Client: The target is a nitrite reductase from Lampropedia cohaerens, possibly just one domain of it, and I have an 87-residue minibinder.

Target sequence: MHTVAPDPGTASAGWQPICPLAEIWLNTGVCALVQGRQIAIFHLPDGRLFAIDNYDPKSCANVLSRGILGDIAGEPVVASPIYKQHYQLRTGTCMEDEAITLRTYTVEVRDGVVWINV

Starting binder: MKNKLLSEEDQEELQNLNSELKDNVLKAYNGDPKKAQKLFQKIQAKIRGEEYDEDFEFEYEELGEVSKETIKKSAKKYIKYIKKLQQ

This is the structural model for those sequences.
Amino acid sequence: MHTVAPDPGTASAGWQPICPLAEIWLNTGVCALVQGRQIAIFHLPDGRLFAIDNYDPKSCANVLSRGILGDIAGEPVVASPIYKQHYQLRTGTCMEDEAITLRTYTVEVRDGVVWINV
Amino acid sequence: MKNKLLSEEDQEELQNLNSELKDNVLKAYNGDPKKAQKLFQKIQAKIRGEEYDEDFEFEYEELGEVSKETIKKSAKKYIKYIKKLQQ
């Protein structure tokens, strides 16, 4: 138990409701603000959902929700809109520079609502 | 706090705040990208994950008080906007 901040909020350091699934169209990305964090959420053409930090450390900008979805060797990726490097949606790893890994978040759909574990 | 999808207008304002902060850090280090990026990344990590440390009390390597104050002001402006969006 941490206790510095008002802290039923740390009991909420688990699953957070975001939005209805219908608000995130297939083959798109959106950005959510969750506890002060910008989280990019991608709804793939096959129906899977992935969530990663929106911050791209290569460009020093919060842009990844606007990236281009793709597939490289069976792995879903997002290409940064700035420098085109590819982040694996499953792991957050930058394919061109493995020293860079974005935080990823587990995503679930519960009764038509998208939830993210923060 | 209330979770929300960011509108295009809110995303643009957050990017403007990010650019202002980045420019202030670069100016403070006379355009030295290594030192500027190091500090900028620390500040961004705080903005992303540490709502509890709004004073931005880092080790400001080789900076005078005016530069530190300018950087802190733009970082605080950024987190204030985030807090506004979550109201």

Where do they meet?

Consultant: The binder's N-terminal loop lies along the target strand containing Cys31 and Leu33, while its helices reach the target loop from Tyr55 to Asn62. All structures and binding changes here are computed, and none is confirmed by experiment.

Client: How does predicted affinity change with the binder swaps Gln15Arg, Arg48Ala and Leu85Ala?

Consultant: It falls sharply. Arg48 originally rests against target Tyr55 and Leu85 against target Leu33, while Gln15 only grazes the surface. Alanine may leave gaps, but this candidate has no reliable modelled pose, so the cause is uncertain.

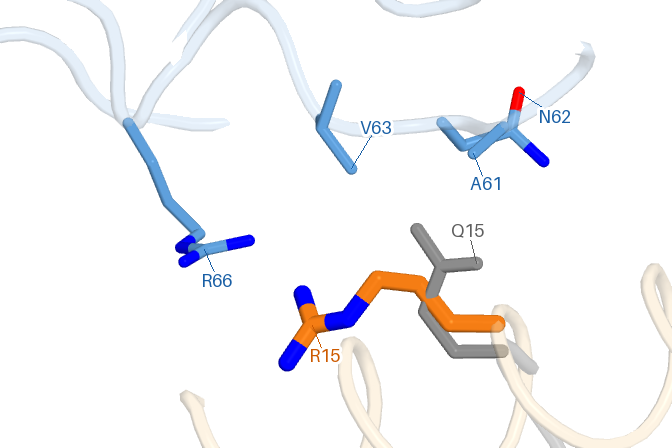
Gln15Arg near target Ala61, Asn62, Val63 and Arg66, with the old side chain gray, the new one orange and target residues blue. Only one of the repeated predictions is pictured each time, with dashes for its possible hydrogen bonds; some don't hold up in repeat predictions, and the text doesn't count them.

Client: Does Phe40Met improve predicted binding over the starting design?

Consultant: Yes, and it becomes the best design so far. Both side chains, in the second helix, touch target Cys60, and binder Gln41 actually loses its hydrogen bond to target Tyr55. Flexible methionine may fit more easily than a rigid ring.

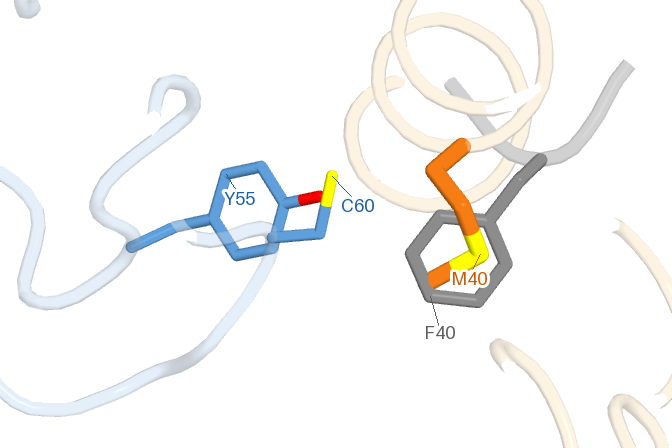
Phe40Met beside target Tyr55 and Cys60.

Client: I need to at least match the best design so far. Does Leu14Ser with Lys22Trp clear that bar?

Consultant: No, it is predicted to fall short. In the first helix, Ser14 gains a hydrogen bond to target Gln38. Trp22 still touches target Cys60 but loses lysine's bond to the neighbouring Ser59 backbone, which may outweigh the gain.

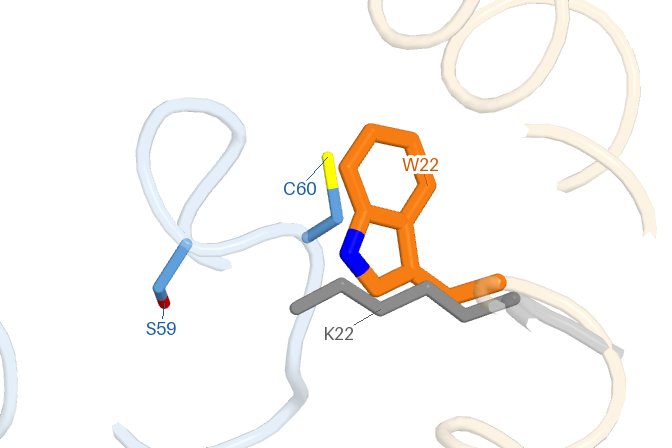
Lys22Trp beside target Ser59 and Cys60.

Client: Is predicted binding diminished by Gln11Leu?

Consultant: No, it is about the same, so Gln11 stays. Leucine turns a glancing first-helix contact into packing against target Cys31, and binder Glu8 gains a salt bridge to target Arg66, without evident benefit.

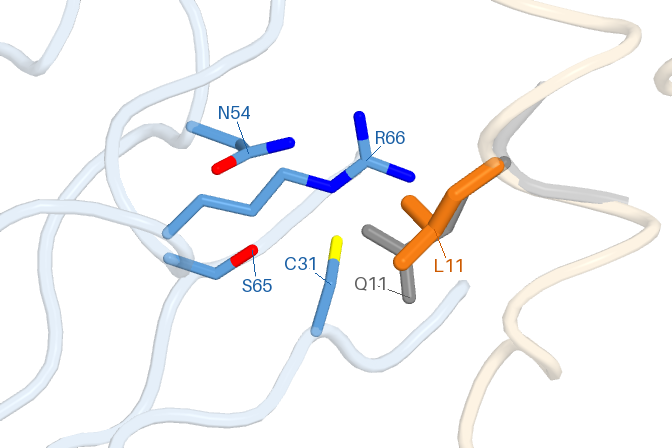
Gln11Leu among target Cys31, Asn54, Ser65 and Arg66.

Client: What do Gln37Glu, Leu85Glu and Gln86Leu do together?

Consultant: Predicted affinity drops steeply. Glu37 lacks the amide donor of glutamine and loses the hydrogen bond to the target's Pro57 backbone. In the third helix, Leu86 maintains contact with target Leu33, but charged Glu85 gives up that hydrophobic partner. Either loss could contribute.

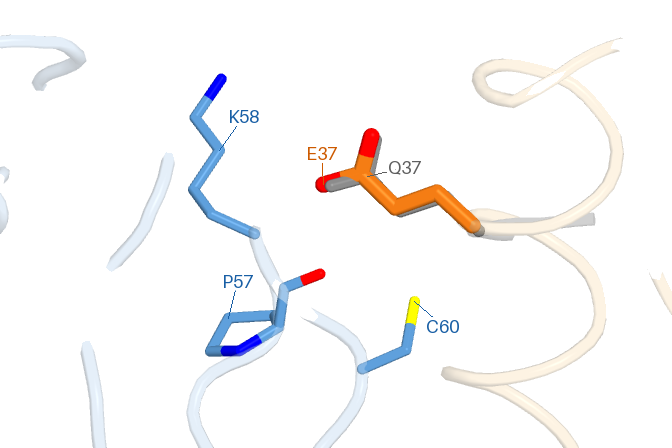
Gln37Glu near target Pro57, Lys58 and Cys60.

Client: Do Leu6Phe, Gln44Ser and Arg48Lys improve on the best design so far?

Consultant: No, predicted binding declines greatly. Phe6 retains leucine's contacts, and Ser44 adds a hydrogen bond to target Tyr55. Lys48 also touches Tyr55, but lacks the salt bridge Arg48 makes with target Asp53 in the best design so far. Binder Leu85 loses target Leu33, perhaps because the bulkier Phe6 disturbs their shared patch.

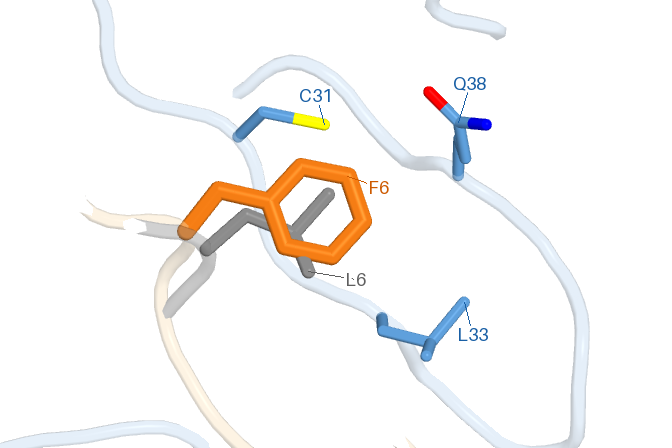
Leu6Phe against target Cys31, Leu33 and Gln38.

Client: Does Lys4Leu with Arg48Gln meet my bar?

Consultant: Yes, it is predicted to surpass it, and both swaps carry forward. Leu4 keeps the backbone pairing with target Leu33 and adds side-chain packing there. Neutral Gln48 gives up the salt bridge to target Asp53, but escapes the like charge of target Arg37, instead touching it and making a backbone hydrogen bond. Either swap could account for the gain.

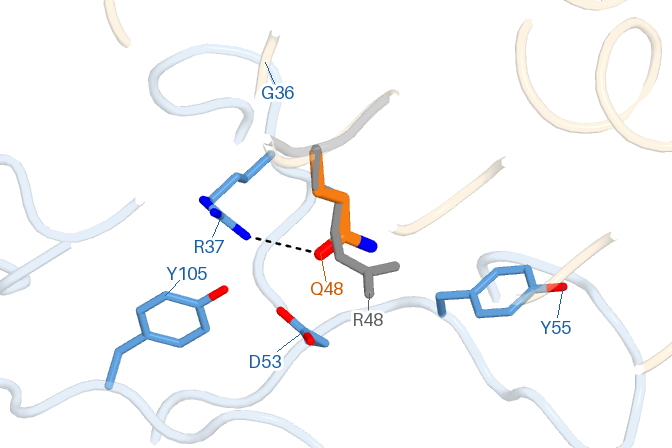
Arg48Gln near target Arg37, Asp53 and Tyr55.

Client: Does Gln11Phe weaken predicted binding?

Consultant: No, it is essentially undiminished, and Gln11 again stays. The ring lies against target Cys31 and Arg66, which glutamine only brushes. Binder Gln15 and Gln44 gain hydrogen bonds to target Asn62, while Gln48 loses its bond to target Arg37, so the changes may cancel.

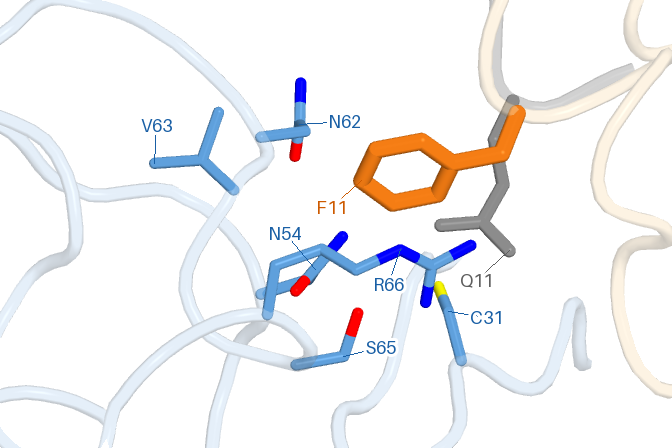
Gln11Phe near target Cys31, Ser65 and Arg66.

Client: Describe the effect of Leu4Lys, Leu5Arg and Gln41His.

Consultant: Predicted affinity falls. Lys4 gains hydrogen bonds to target Gln16 and Ile18, Arg5 forms a salt bridge with target Glu23, and His41 bonds to target Tyr55. However, position 4 stops packing against target Leu33, and position 5 against target Ala32. The polar gains seemingly cannot replace that hydrophobic fit.

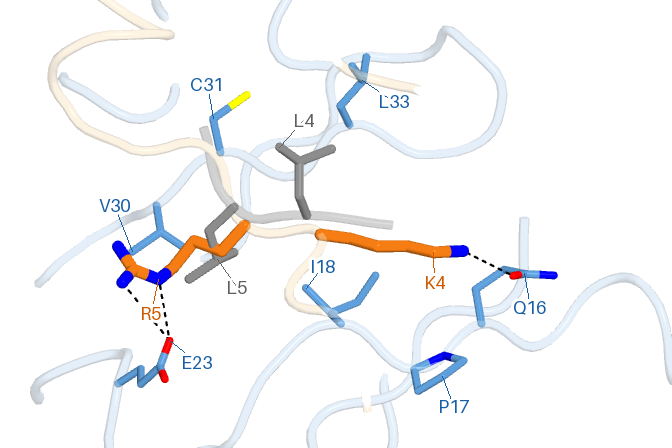
Leu5Arg and Leu4Lys near target Gln16, Ile18, Glu23, Val30 and Leu33.

Client: Is binding improved by Met1Gln with Asn18Arg?

Consultant: No, the prediction is far worse. Gln1 largely loses methionine's contact with target Gln35. Arg18 preserves the hydrogen bond to the target's Cys60 backbone, but binder Lys22 and Gln37 lose their bonds to the same loop. The longer arginine may crowd them, though its effect is not isolated.

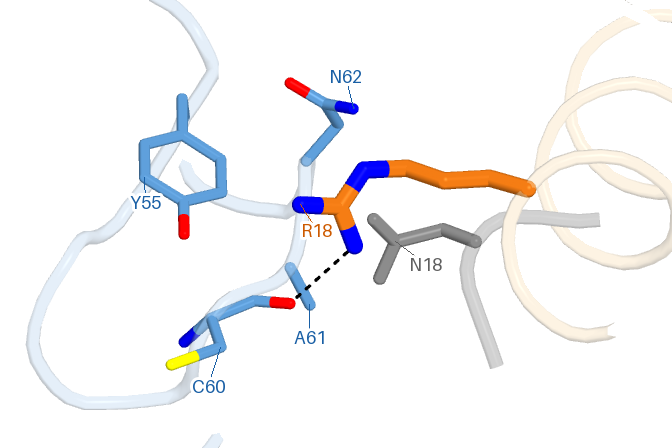
Asn18Arg near target Cys60, Ala61 and Asn62.

Client: Would Lys2Arg with Gln11Leu clear the bar?

Consultant: Yes, it is predicted to match it, though neither swap is kept. Arg2, like lysine, only skims target Leu33, and Leu11 again meets target Cys31. Binder Glu12 gains a salt bridge to target Arg66 as Gln48 loses its bond to target Arg37. Extra packing at position 11 seems to add little.

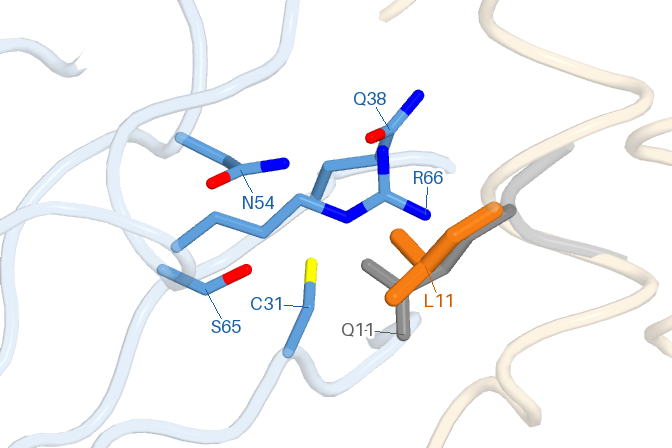
Gln11Leu near target Cys31, Gln38 and Arg66.

Client: Is binding diminished with Leu6Gln and Gln48Arg?

Consultant: Yes, in the prediction. Gln6 keeps its backbone pairing with target Cys31 but loses contact with target Gln38, and binder Asn3 loses its bonds to target Gln16 and Pro17. Arg48 puts positive charge back beside target Arg37, so repulsion and a disturbed N-terminal loop are both plausible causes.

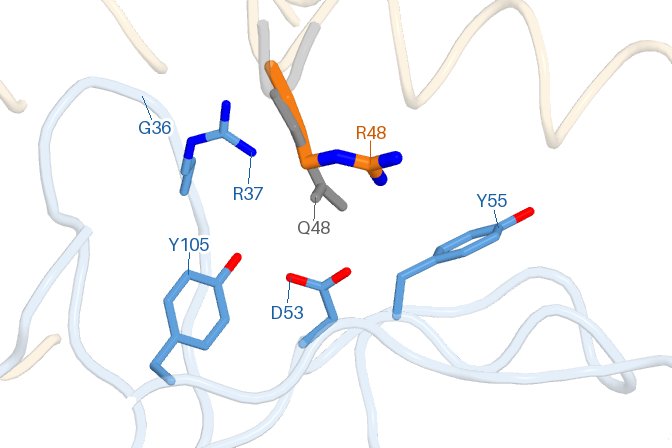
Gln48Arg near target Arg37, Asp53 and Tyr55.

Client: How does Gln44Met change affinity?

Consultant: Predicted affinity holds steady, so the swap is not adopted here. Methionine leans on target Tyr55 just as glutamine does, suggesting that either long, uncharged side chain can cover the ring. Binder Asn18 also picks up contact with target Ala61.

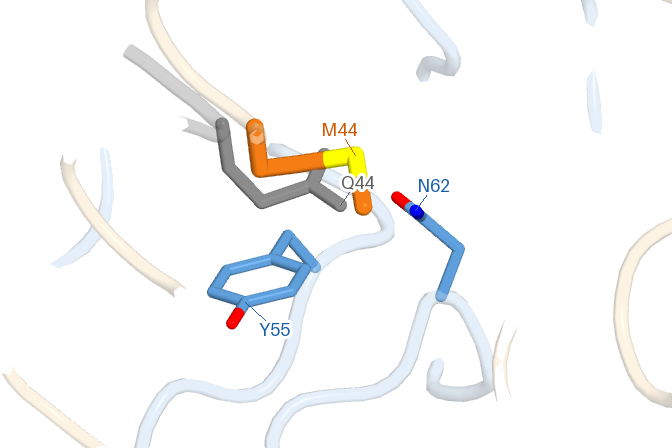
Gln44Met beside target Tyr55 and Asn62.

Client: Do Gln15Glu, Met40Ser and Gln44Met together beat the best design so far?

Consultant: Yes, predicted binding improves, and all three are kept. Where Gln15 makes only fleeting contact, Glu15 settles against target Ala61 and Asn62, hydrogen bonding to the latter's backbone and side chain. Ser40 still touches target Cys60, and its small size may let binder Gln37 and Gln41 form their new bonds to the target's Lys58 and Pro57 backbone. Met44 stays on target Tyr55 and makes little difference alone, which points toward the other two swaps.

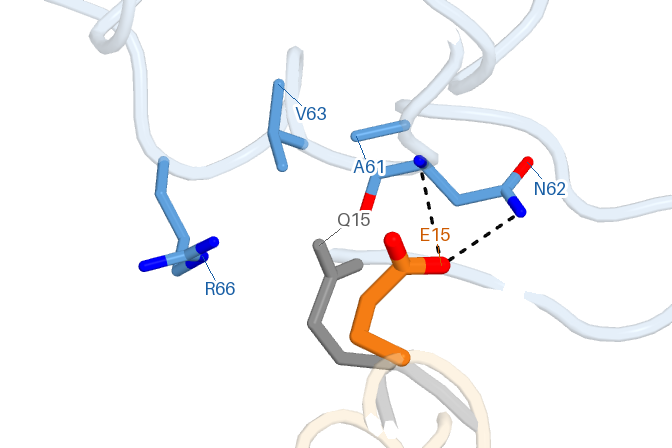
Gln15Glu near target Ala61, Asn62, Val63 and Arg66.

Client: Does a candidate with Met1Gln, Asn3Phe and Ser40Val reach that new bar?

Consultant: No, it is predicted to fall far short. Gln1 leaves target Gln35, while Val40 keeps touching target Cys60. Phe3 trades asparagine's hydrogen bonds to target Gln16 and Pro17 for packing around Ile18 and Pro20. Binder Leu4 and Leu5 lose their packing against target Leu33 and Ala32, suggesting that the N-terminal loop is pulled out of place.

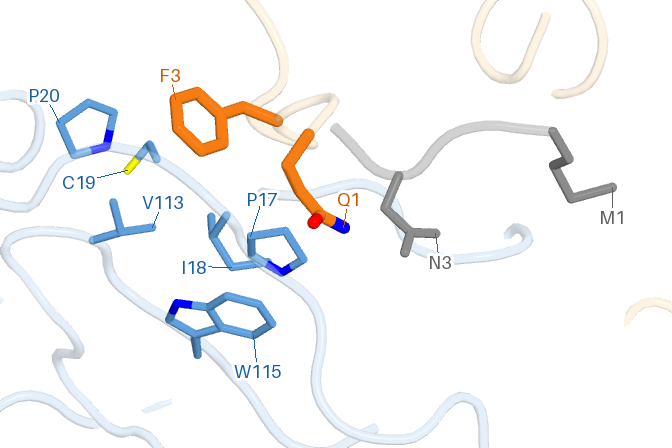
Asn3Phe and Met1Gln near target Pro17, Ile18, Cys19 and Pro20, with the old binder laid onto the new pose.

Client: Does Leu6Ile diminish predicted binding?

Consultant: Yes, severely, so Leu6 stays. Isoleucine keeps leucine's contacts and even adds target Ala32, but binder Asn3 loses its hold on target Gln16, Pro17 and Val34. Branching next to the backbone may reposition the loop, despite the similar chemistry.

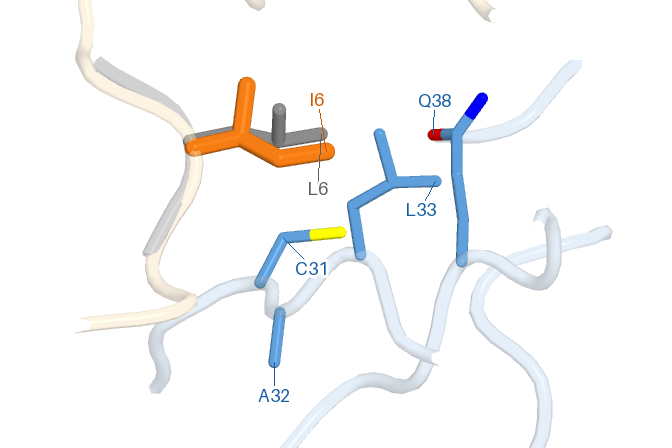
Leu6Ile against target Cys31, Ala32, Leu33 and Gln38.

Client: Which design is best overall?

Consultant: The one carrying Lys4Leu, Gln15Glu, Phe40Ser, Gln44Met and Arg48Gln. It is predicted to bind far better than the start, with a confidently modelled interface.

Final binder: MKNLLLSEEDQEELENLNSELKDNVLKAYNGDPKKAQKLSQKIMAKIQGEEYDEDFEFEYEELGEVSKETIKKSAKKYIKYIKKLQQ

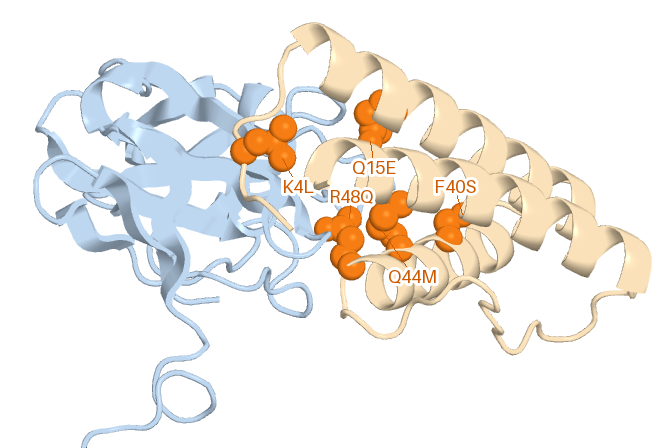
The whole final complex, with the target pale blue, the binder pale orange and side chains that differ from the start as orange spheres.

Client: What does this target want from a binder?

Consultant: The predictions favor an N-terminal loop whose backbone pairs with target Cys31 and Leu33, with leucines at binder positions 4, 5 and 6 and Asn3 bonding to target Gln16 and Pro17. Binder Ile82, Leu85 and Gln86 help cover target Leu33.

Along the target's Pro57 to Asn62 loop, they favor hydrogen bonds, largely to its backbone, from binder Glu15, Asn18, Lys22, Gln37 and Gln41. They also favor serine or methionine at binder position 40, methionine or glutamine at 44 against target Tyr55, and neutral glutamine at 48 beside target Arg37. Binder positions 2 and 11 tolerate the swaps tried.

The predictions argue most directly against isoleucine at binder position 6. More tentatively, since these swaps come in groups, they discourage other replacements for Leu6, bulky residues at 3, 18 or 22, positive charge at 48, and giving up hydrophobic side chains at 1, 4, 5 or 85.